Client: The target is an Arf-GAP domain-containing protein from Kickxellomycotina.

Target sequence: MQERHEKILVAMTKEPANALCADCGQPGPRWASWNIGVFLCIRCSGFHRKMGTHISKVKSISLDVWTAEQIEAIQAKGNAKVNAQYNPNAELHPPPSGDREMEQYIRNKYERRLFMTQSSRVSTPTLTHPILNGSILGPMSMDLAGP

Starting nanobody, numbered sequentially: QVQLVESGGGLVQAGGSLRLSCAASGNIPSKYEMGWYRQTPGSQRELVATIVSRDGEFAGNTNYVDSVKGRFTISGDNAKNTVYLQMSSLKPEDTAVYYCNLQYYSKEEGLNYEYWGQGTQVTVSS

Predicted starting complex, target first:
């Protein structure tokens, strides 16, 4: 059972989107958040742990026992689908290289959900302000760019 | 704390063989993953092979990148806390610095731990 589950997870990480850490792009992720549905490098998985299990439930592909339900949960998602939800305009939110900055980036992505657009959110009304506070230099382009 | 010391790199002709070793010392947990990664200048480190140790046994949970399958074998010696990478049918594209890695999660501390060796050069001449 566990040997078969590990082989499923390894096969998933060979798919192009899952072959890179969902957050920083480091090749060869060996960790995952099974409830969010992403494959992660060890550094980013550590930052996920710091957010708490109410947000992200981290396991190792090889070291932890996965239940069938957890395998089904991650199979239903994967890095491409999750990033389309949490960071649909990834070119506007490149990952930083430093550890402290990356921890904050991950909290902004999943805890604060700052990279989501209205169309990528499950629920919630938008702010009443049509212009985001930090975008004085920024982008009318969110209003103009479409997709 | 864990320290990793690699050895066994060198210069070899295409088609040849090398055996890399990585000795782990310090506070080694009962459950951990060791692996070999490699890196060429200008690229990120690439996973080559992994092996899992549980309760002092390397239980044969091994994985390989496709490009080395059938040519490289990872194994371990629990008594020495050492893993090996047997490299056969070497090609010039296998030229890289090879790094040993050890990863685990400490439930008591709630933290992931990762350790790297300093690397050993493998050069495969045509």
């Amino acid at each position: 059972m566990q040997e078969r589950h590990e082989k499923i997870l390894v096969a998933m990480t060979k798919e192009p989107a899952n072959a890179l850490c969902a957050d920083c792009g480091q090749p060869g992720p060996r960790w995952a958040s099974w409830n969010i549905g992403v494959f992660l490098c060890i550094r980013c998985s550590g930052f996920h742990r710091k957010m708490g299990t109410h947000i992200s439930k981290v396991k190792s592909i090889s070291l932890d026992v996965w239940t069938a339900e957890q395998i089904e949960a991650i199979q239903a998602k994967g890095n491409a689908k999750v990033n389309a939800q949490y960071n649909p305009n990834a070119e506007l939110h490149p990952p930083p290289s430093g550890d402290r900055e990356m921890e904050q980036y991950i909290r902004n992505k999943y805890e604060r959900r700052l990279f989501m657009t209205q169309s990528s959110r499950v629920s919630t009304p938008t702010l009443t302000h049509p212009i985001l506070n930090g975008s004085i230099l920024g982008p009318m382009s969110m209003d103009l760019a479409g997709p | 704390q864990v320290q990793l010391v690699e050895s066994g790199g060198g210069l070899v002709q295409a088609g040849g063989s090398l055996r890399l070793s990585c000795a782990a010392s310090g506070n080694i947990p009962s459950k951990y993953e060791m692996g070999w990664y490699r890196q060429t200048p200008g690229s990120q480190r690439e996973l080559v092979a992994t092996i899992v140790s549980r309760d002092g046994e390397f239980a044969g949970n091994t994985n390989y990148v496709d490009s080395v399958k059938g040519r490289f074998t990872i194994s371990g010696d629990n008594a020495k806390n050492t893993v090996y990478l047997q490299m056969s049918s070497l090609k010039p594209e296998d030229t890289a610095v090879y790094y040993c890695n050890l990863q685990y999660y400490s439930k008591e501390e709630g933290l992931n731990y990762e350790y790297w060796g300093q690397g050993t050069q493998v050069t495969v001449s045509s």

Consultant: Every structure and binding outcome here is computed, and none is measured.

Client: What does N112P do, in the nanobody's CDR3?

Consultant: It is expected to be a stronger binder and becomes the working design. N112 lies against the target's W31, I42 and R49 and hydrogen-bonds to S45 and R49. Proline gives up those bonds and rests on helix residues I42 and G46. Its rigid ring may steady the loop and fit the space glycine leaves.

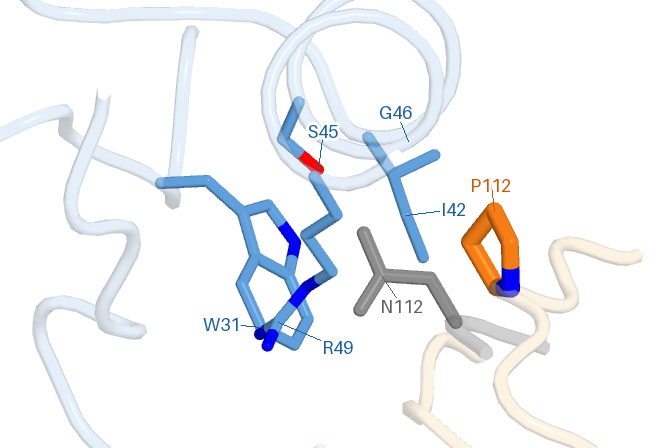
N112P (old side chain gray, new orange) beside target W31, I42, S45, G46 and R49 (blue). Only one of the repeated predictions is pictured each time, with dashes for its possible hydrogen bonds; the description keeps to bonds found in a majority of the models.

Client: And E108G, in the same loop?

Consultant: That mutant scores below the working design. Neither residue holds a lasting target contact, though binder V52 loses touch with target S62. Glycine may loosen the loop, but the contacts give no clear cause.

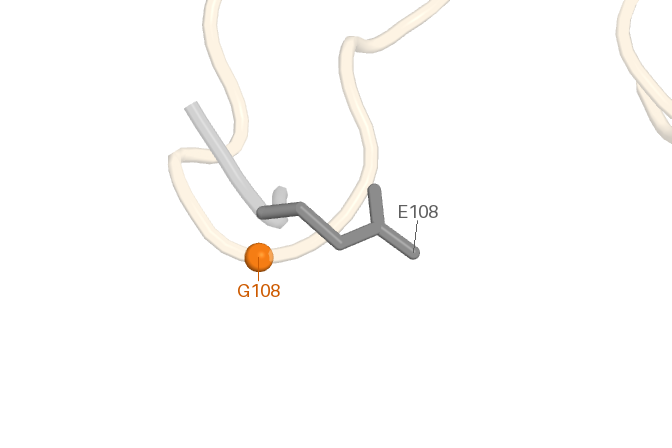
E108G, with no target residue near enough to draw.

Client: What about Y32W in CDR1?

Consultant: It is computed to be unfavorable. Both rings only graze target L63, while the framework's N63 loses its hydrogen bond to target E6 and D66 loses its packing against target K14. The larger ring may shift the nanobody's seating.

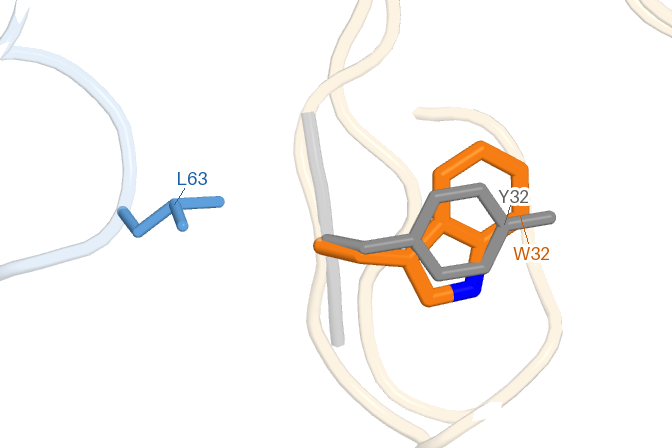
Y32W near target L63.

Client: How does R54F fare in CDR2?

Consultant: It is predicted to be harmless, with no gain, so R54 stays. A hydrogen bond to the backbone of target S62 gives way to nonpolar contact with L63, apparently an even trade.

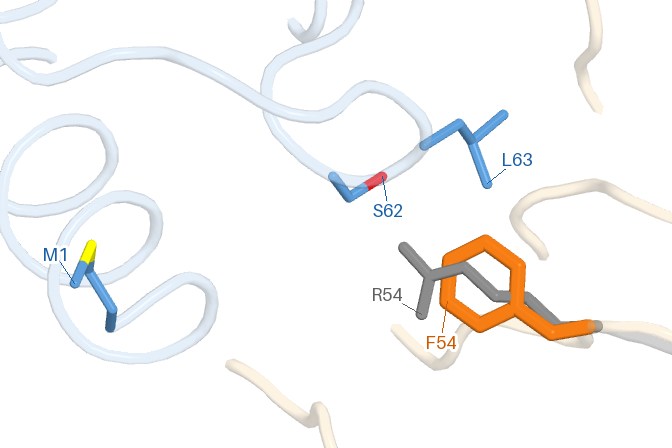
R54F with target M1, S62 and L63.

Client: Suppose two tyrosines lose their hydroxyls, with Y32F+Y104F?

Consultant: The prediction comes out about level, and the pair is not kept. Position 32 still skims target L63, and CDR3 position 104 skims I42 but no longer W31. Small contacts shift elsewhere, yet neither hydroxyl seems important.

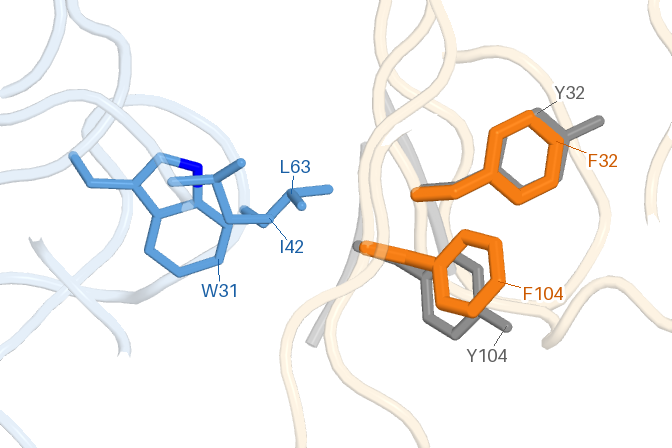
Y32F+Y104F near target W31, I42 and L63.

Client: What happens with E33Q+Y104E?

Consultant: This is expected to be a much weaker binder. In CDR1, E33 forms a salt bridge with target R30, hydrogen-bonds to S62 and touches L63. Neutral glutamine keeps only a hydrogen bond and packing with R30, while E104 just brushes target W31. Losing the charge pair is a plausible cause, though the mutations cannot be separated.

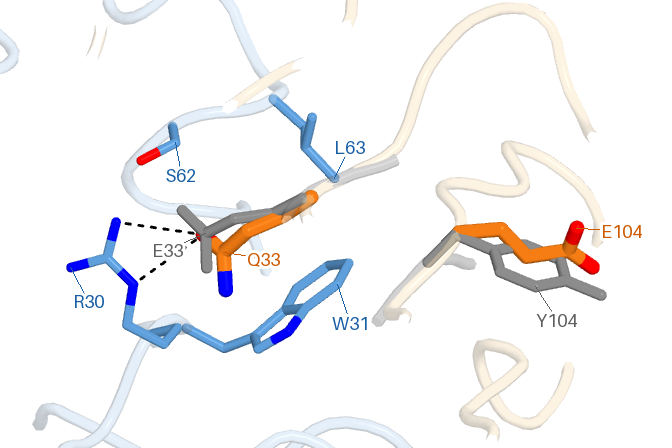
E33Q+Y104E with target R30, W31, S62 and L63.

Client: And Y105S+E114D, both in CDR3?

Consultant: The mutant comes out behind in the prediction. Y105 lies against target W31 and R49; serine still touches W31 and hydrogen-bonds to R49. Position 114 stays on target I42. Binder L111 gains contacts, but the framework loses some with target E6 and K14. Either shortened side chain could be responsible.

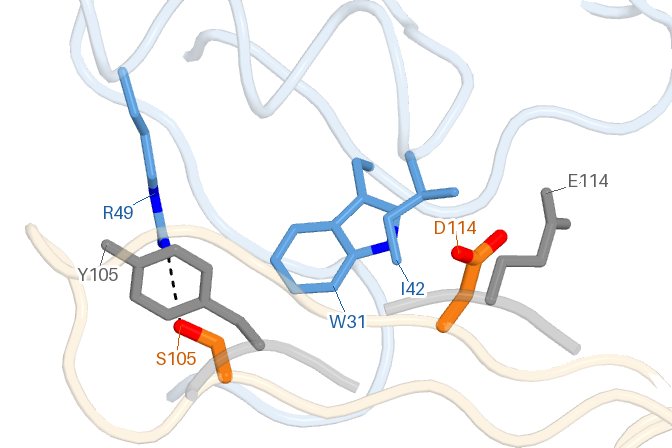
Y105S+E114D beside target W31, I42 and R49.

Client: What does P112T give?

Consultant: It scores far below the working design. Threonine keeps target I42 but exchanges G46 for R49, and framework contacts with E6 and K14 slip. That suggests proline's shape and stiffness matter more than simply reaching I42.

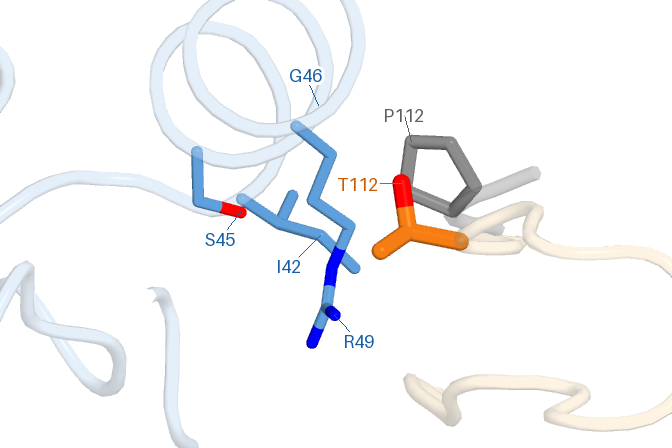
P112T with target I42, S45, G46 and R49.

Client: How about V52G+Y105S?

Consultant: The pair is predicted to be very harmful. V52, in CDR2, sits against the target's S62 and L63, and glycine loses both. S105 again touches target W31 and hydrogen-bonds to R49. Both mutations strip away nonpolar surface, which new contacts from binder G110, L111 and P112 apparently cannot replace.

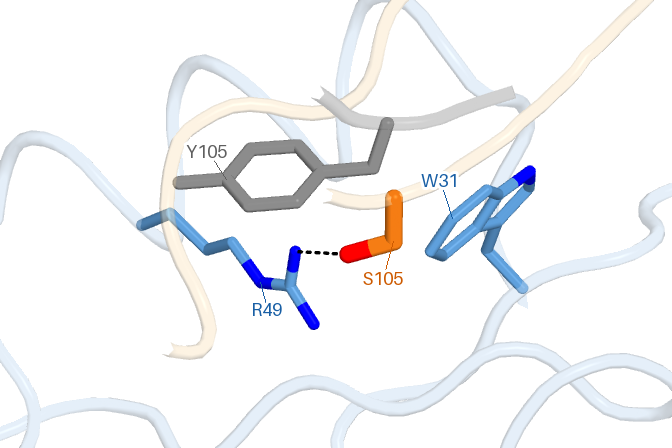
The Y105S mutation beside target W31 and R49.

Client: What comes of E33D+M34I in CDR1?

Consultant: It comes out ahead in the prediction, joining P112 in the working design. D33 keeps the salt bridge to target R30 and the contacts with S62 and L63, and now also nestles against R30. I34 grazes R30, where methionine had no stable contact. Binder N101 gains a hydrogen bond to R30, while framework Y37 and L47 engage target G28. The shorter acid may let the surfaces close up, though this mutant alone cannot assign credit.

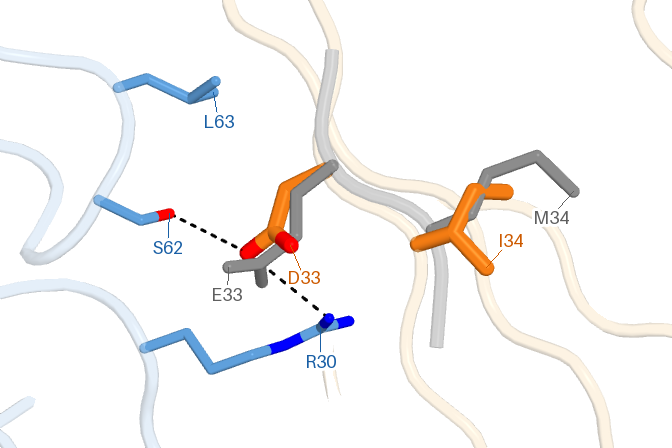
E33D+M34I with target R30, S62 and L63.

Client: Where does R54S+P112R land?

Consultant: Far below the working design in the prediction. S54 loses the bond to target S62's backbone. R112 reaches target W31, I42, S45 and R49, but leaves G46 and puts a positive charge beside R49. Repulsion and the loss of proline may both contribute, as may the change at 54.

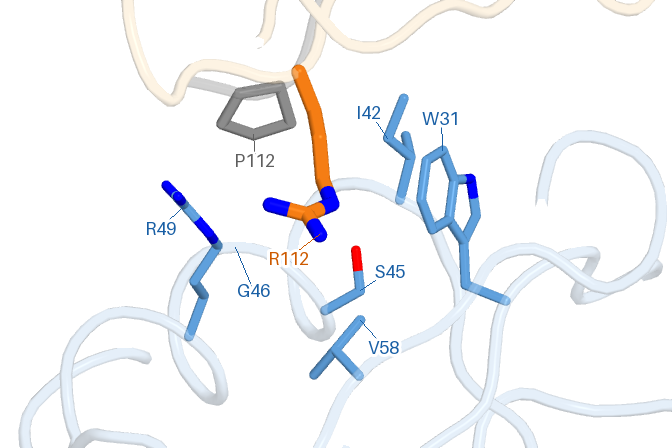
The P112R mutation among target W31, I42, S45, G46 and R49.

Client: What if D33E restores the glutamate while I34 stays?

Consultant: That is computed to be unfavorable. The salt bridge survives, but position 33 no longer fits snugly against target R30, and binder N101 and Q103 lose their contacts with that arginine. This isolates the aspartate's contribution: length appears to matter even when the charge is the same.

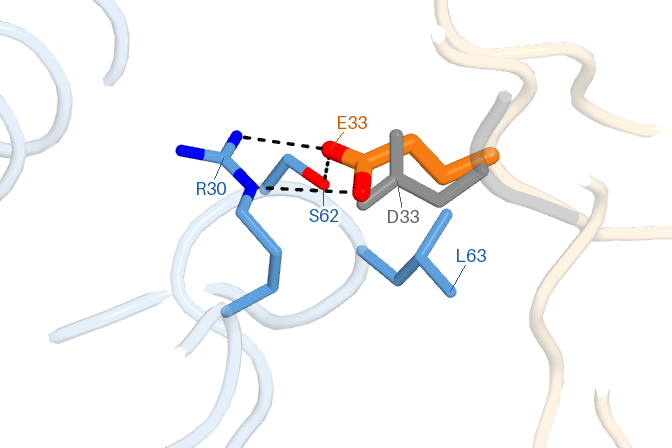
D33E with target R30, S62 and L63.

Client: And G35E+E114K?

Consultant: It is expected to be a far weaker binder, and the prediction cannot place it reliably, so its contacts are unknown. In the working design, CDR1's G35 lies at the edge of target R30 and E114 touches I42. Crowding at 35 or charge reversal at 114 could be to blame.

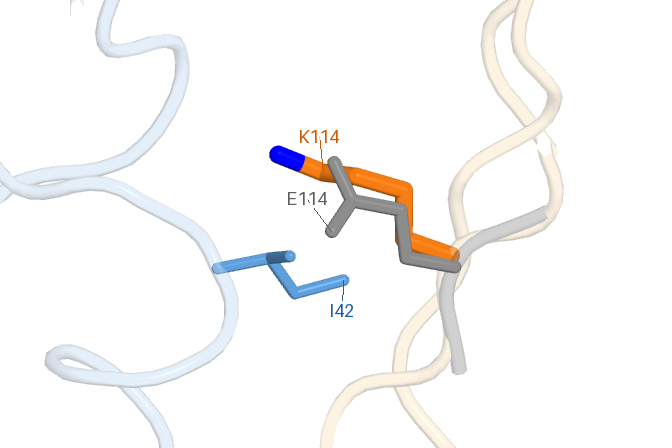
The E114K mutation near target I42, laid onto the working design's pose.

Client: What about larger rings in CDR3, with N101F+Y113W?

Consultant: They are computed to be strongly unfavorable. Phenylalanine cannot make N101's hydrogen bond to target R30, and binder D33 loses its packing there too. Position 113 only brushes target I42 with either ring. Disruption around R30 is the likelier explanation, but W113 may share the cost.

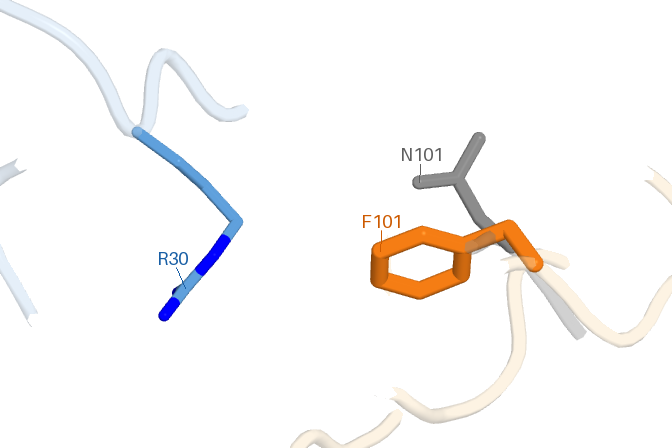
The N101F mutation beside target R30.

Client: How does Y105S do on its own?

Consultant: It scores far below the working design. Serine makes only glancing contact with target W31 and R49, and binder D33 and Y37 lose contacts too. A new salt bridge from binder R54 to target E6 does not rescue it. The tyrosine ring probably supplies a broad face for the tryptophan and arginine, consistent with both earlier pairs containing this mutation.

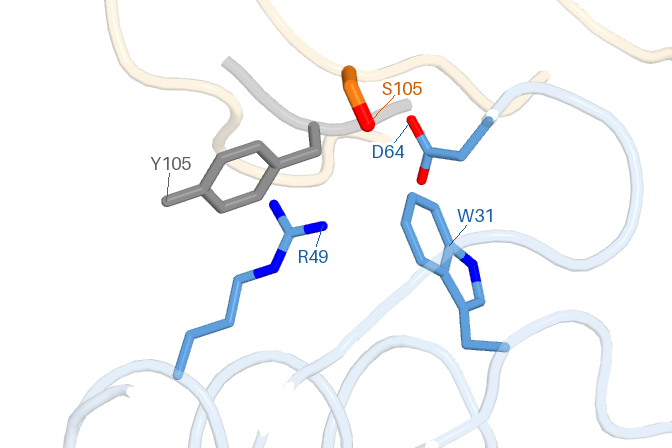
Y105S with target W31, R49 and D64.

Client: And G35E+P112L?

Consultant: The mutant falls far behind in the prediction, with no trustworthy binding pose. It replaces both the glycine near target R30 and the proline on I42 and G46. Both mutants carrying G35E lack a reliable pose, hinting that 35 has little room, but neither tests it alone.

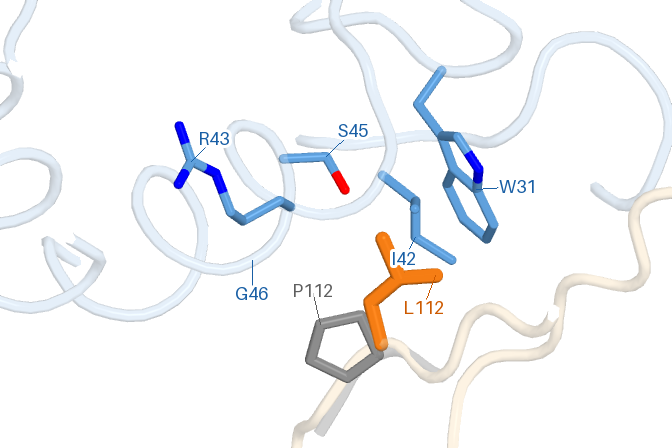
The P112L mutation near target W31, I42, R43, S45 and G46, laid onto the working design's pose.

Client: What does a nonpolar residue do at 114, with E114V?

Consultant: It is predicted to be very harmful. Valine still touches target I42, so the local contact does not explain the drop. Elsewhere, the framework loses contacts with target R30, E6 and K14. Glutamate's reach or charge may help orient the nanobody.

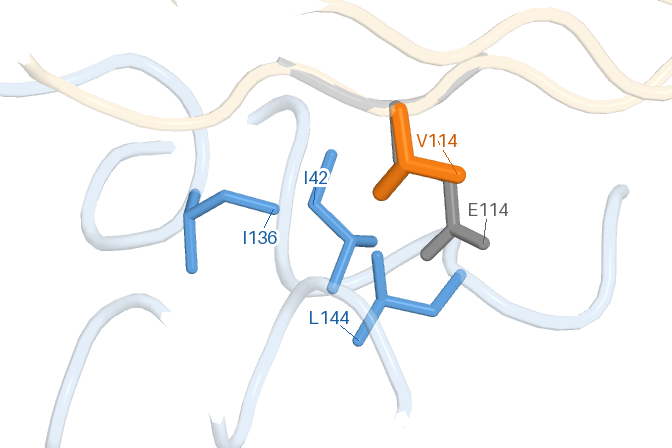
E114V near target I42, I136 and L144, with the old binder laid onto the new pose.

Client: And Y32F+N101H?

Consultant: That is expected to be a much weaker binder. F32 grazes target L63 as before, but H101 loses the bond to R30, and binder Y37 and L47 let go of target G28. Since Y32F was tolerated in an earlier pair, histidine is the likelier cause, perhaps too bulky for asparagine's place.

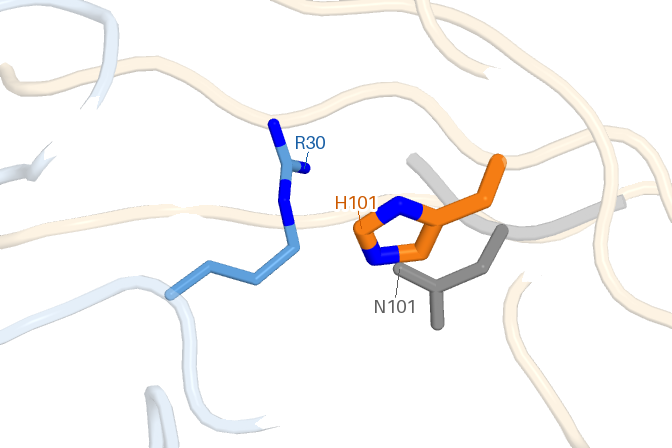
The N101H mutation beside target R30.

Client: Which design is best overall?

Consultant: The one carrying E33D+M34I+N112P. It scores far above the starting nanobody, with a confidently predicted interface.

Final sequence: QVQLVESGGGLVQAGGSLRLSCAASGNIPSKYDIGWYRQTPGSQRELVATIVSRDGEFAGNTNYVDSVKGRFTISGDNAKNTVYLQMSSLKPEDTAVYYCNLQYYSKEEGLPYEYWGQGTQVTVSS

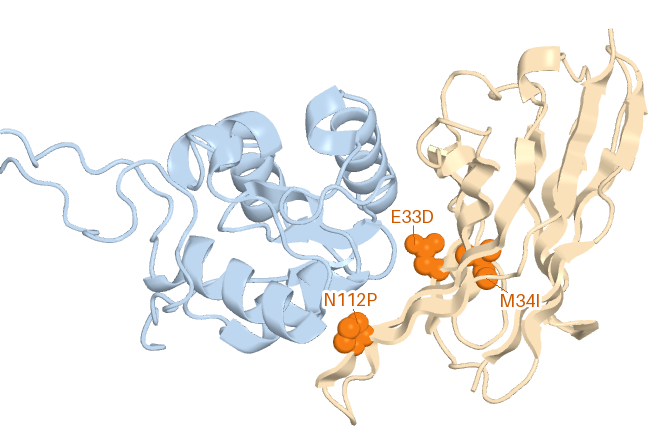
The final complex, with the target pale blue, the binder pale orange and side chains that differ from the start as orange spheres.

Client: What does this target want from a binder?

Consultant: The predictions favor a close, polar fit around the target's R30: a short acid at binder position 33, asparagine at 101 and probably glycine at 35. Against target W31, I42, G46 and R49, they favor an aromatic ring at 105, proline at 112 and glutamate at 114, with Q103 hydrogen-bonding to W31.

Binder K31 and V52 cover the target's loop at S62 and L63, where position 54 accepts arginine or phenylalanine. The framework adds Y37 and L47 at target G28 and R30, and N63 and D66 along the helix bearing E6 and K14, though these positions are untested.

The predictions argue against lengthening the acid at 33, shrinking 105, replacing P112 or E114, and introducing glycine at 108 or tryptophan at 32. Bulk at 35 or 101 and a neutral residue at 33 also look risky, although that evidence comes only from paired mutations.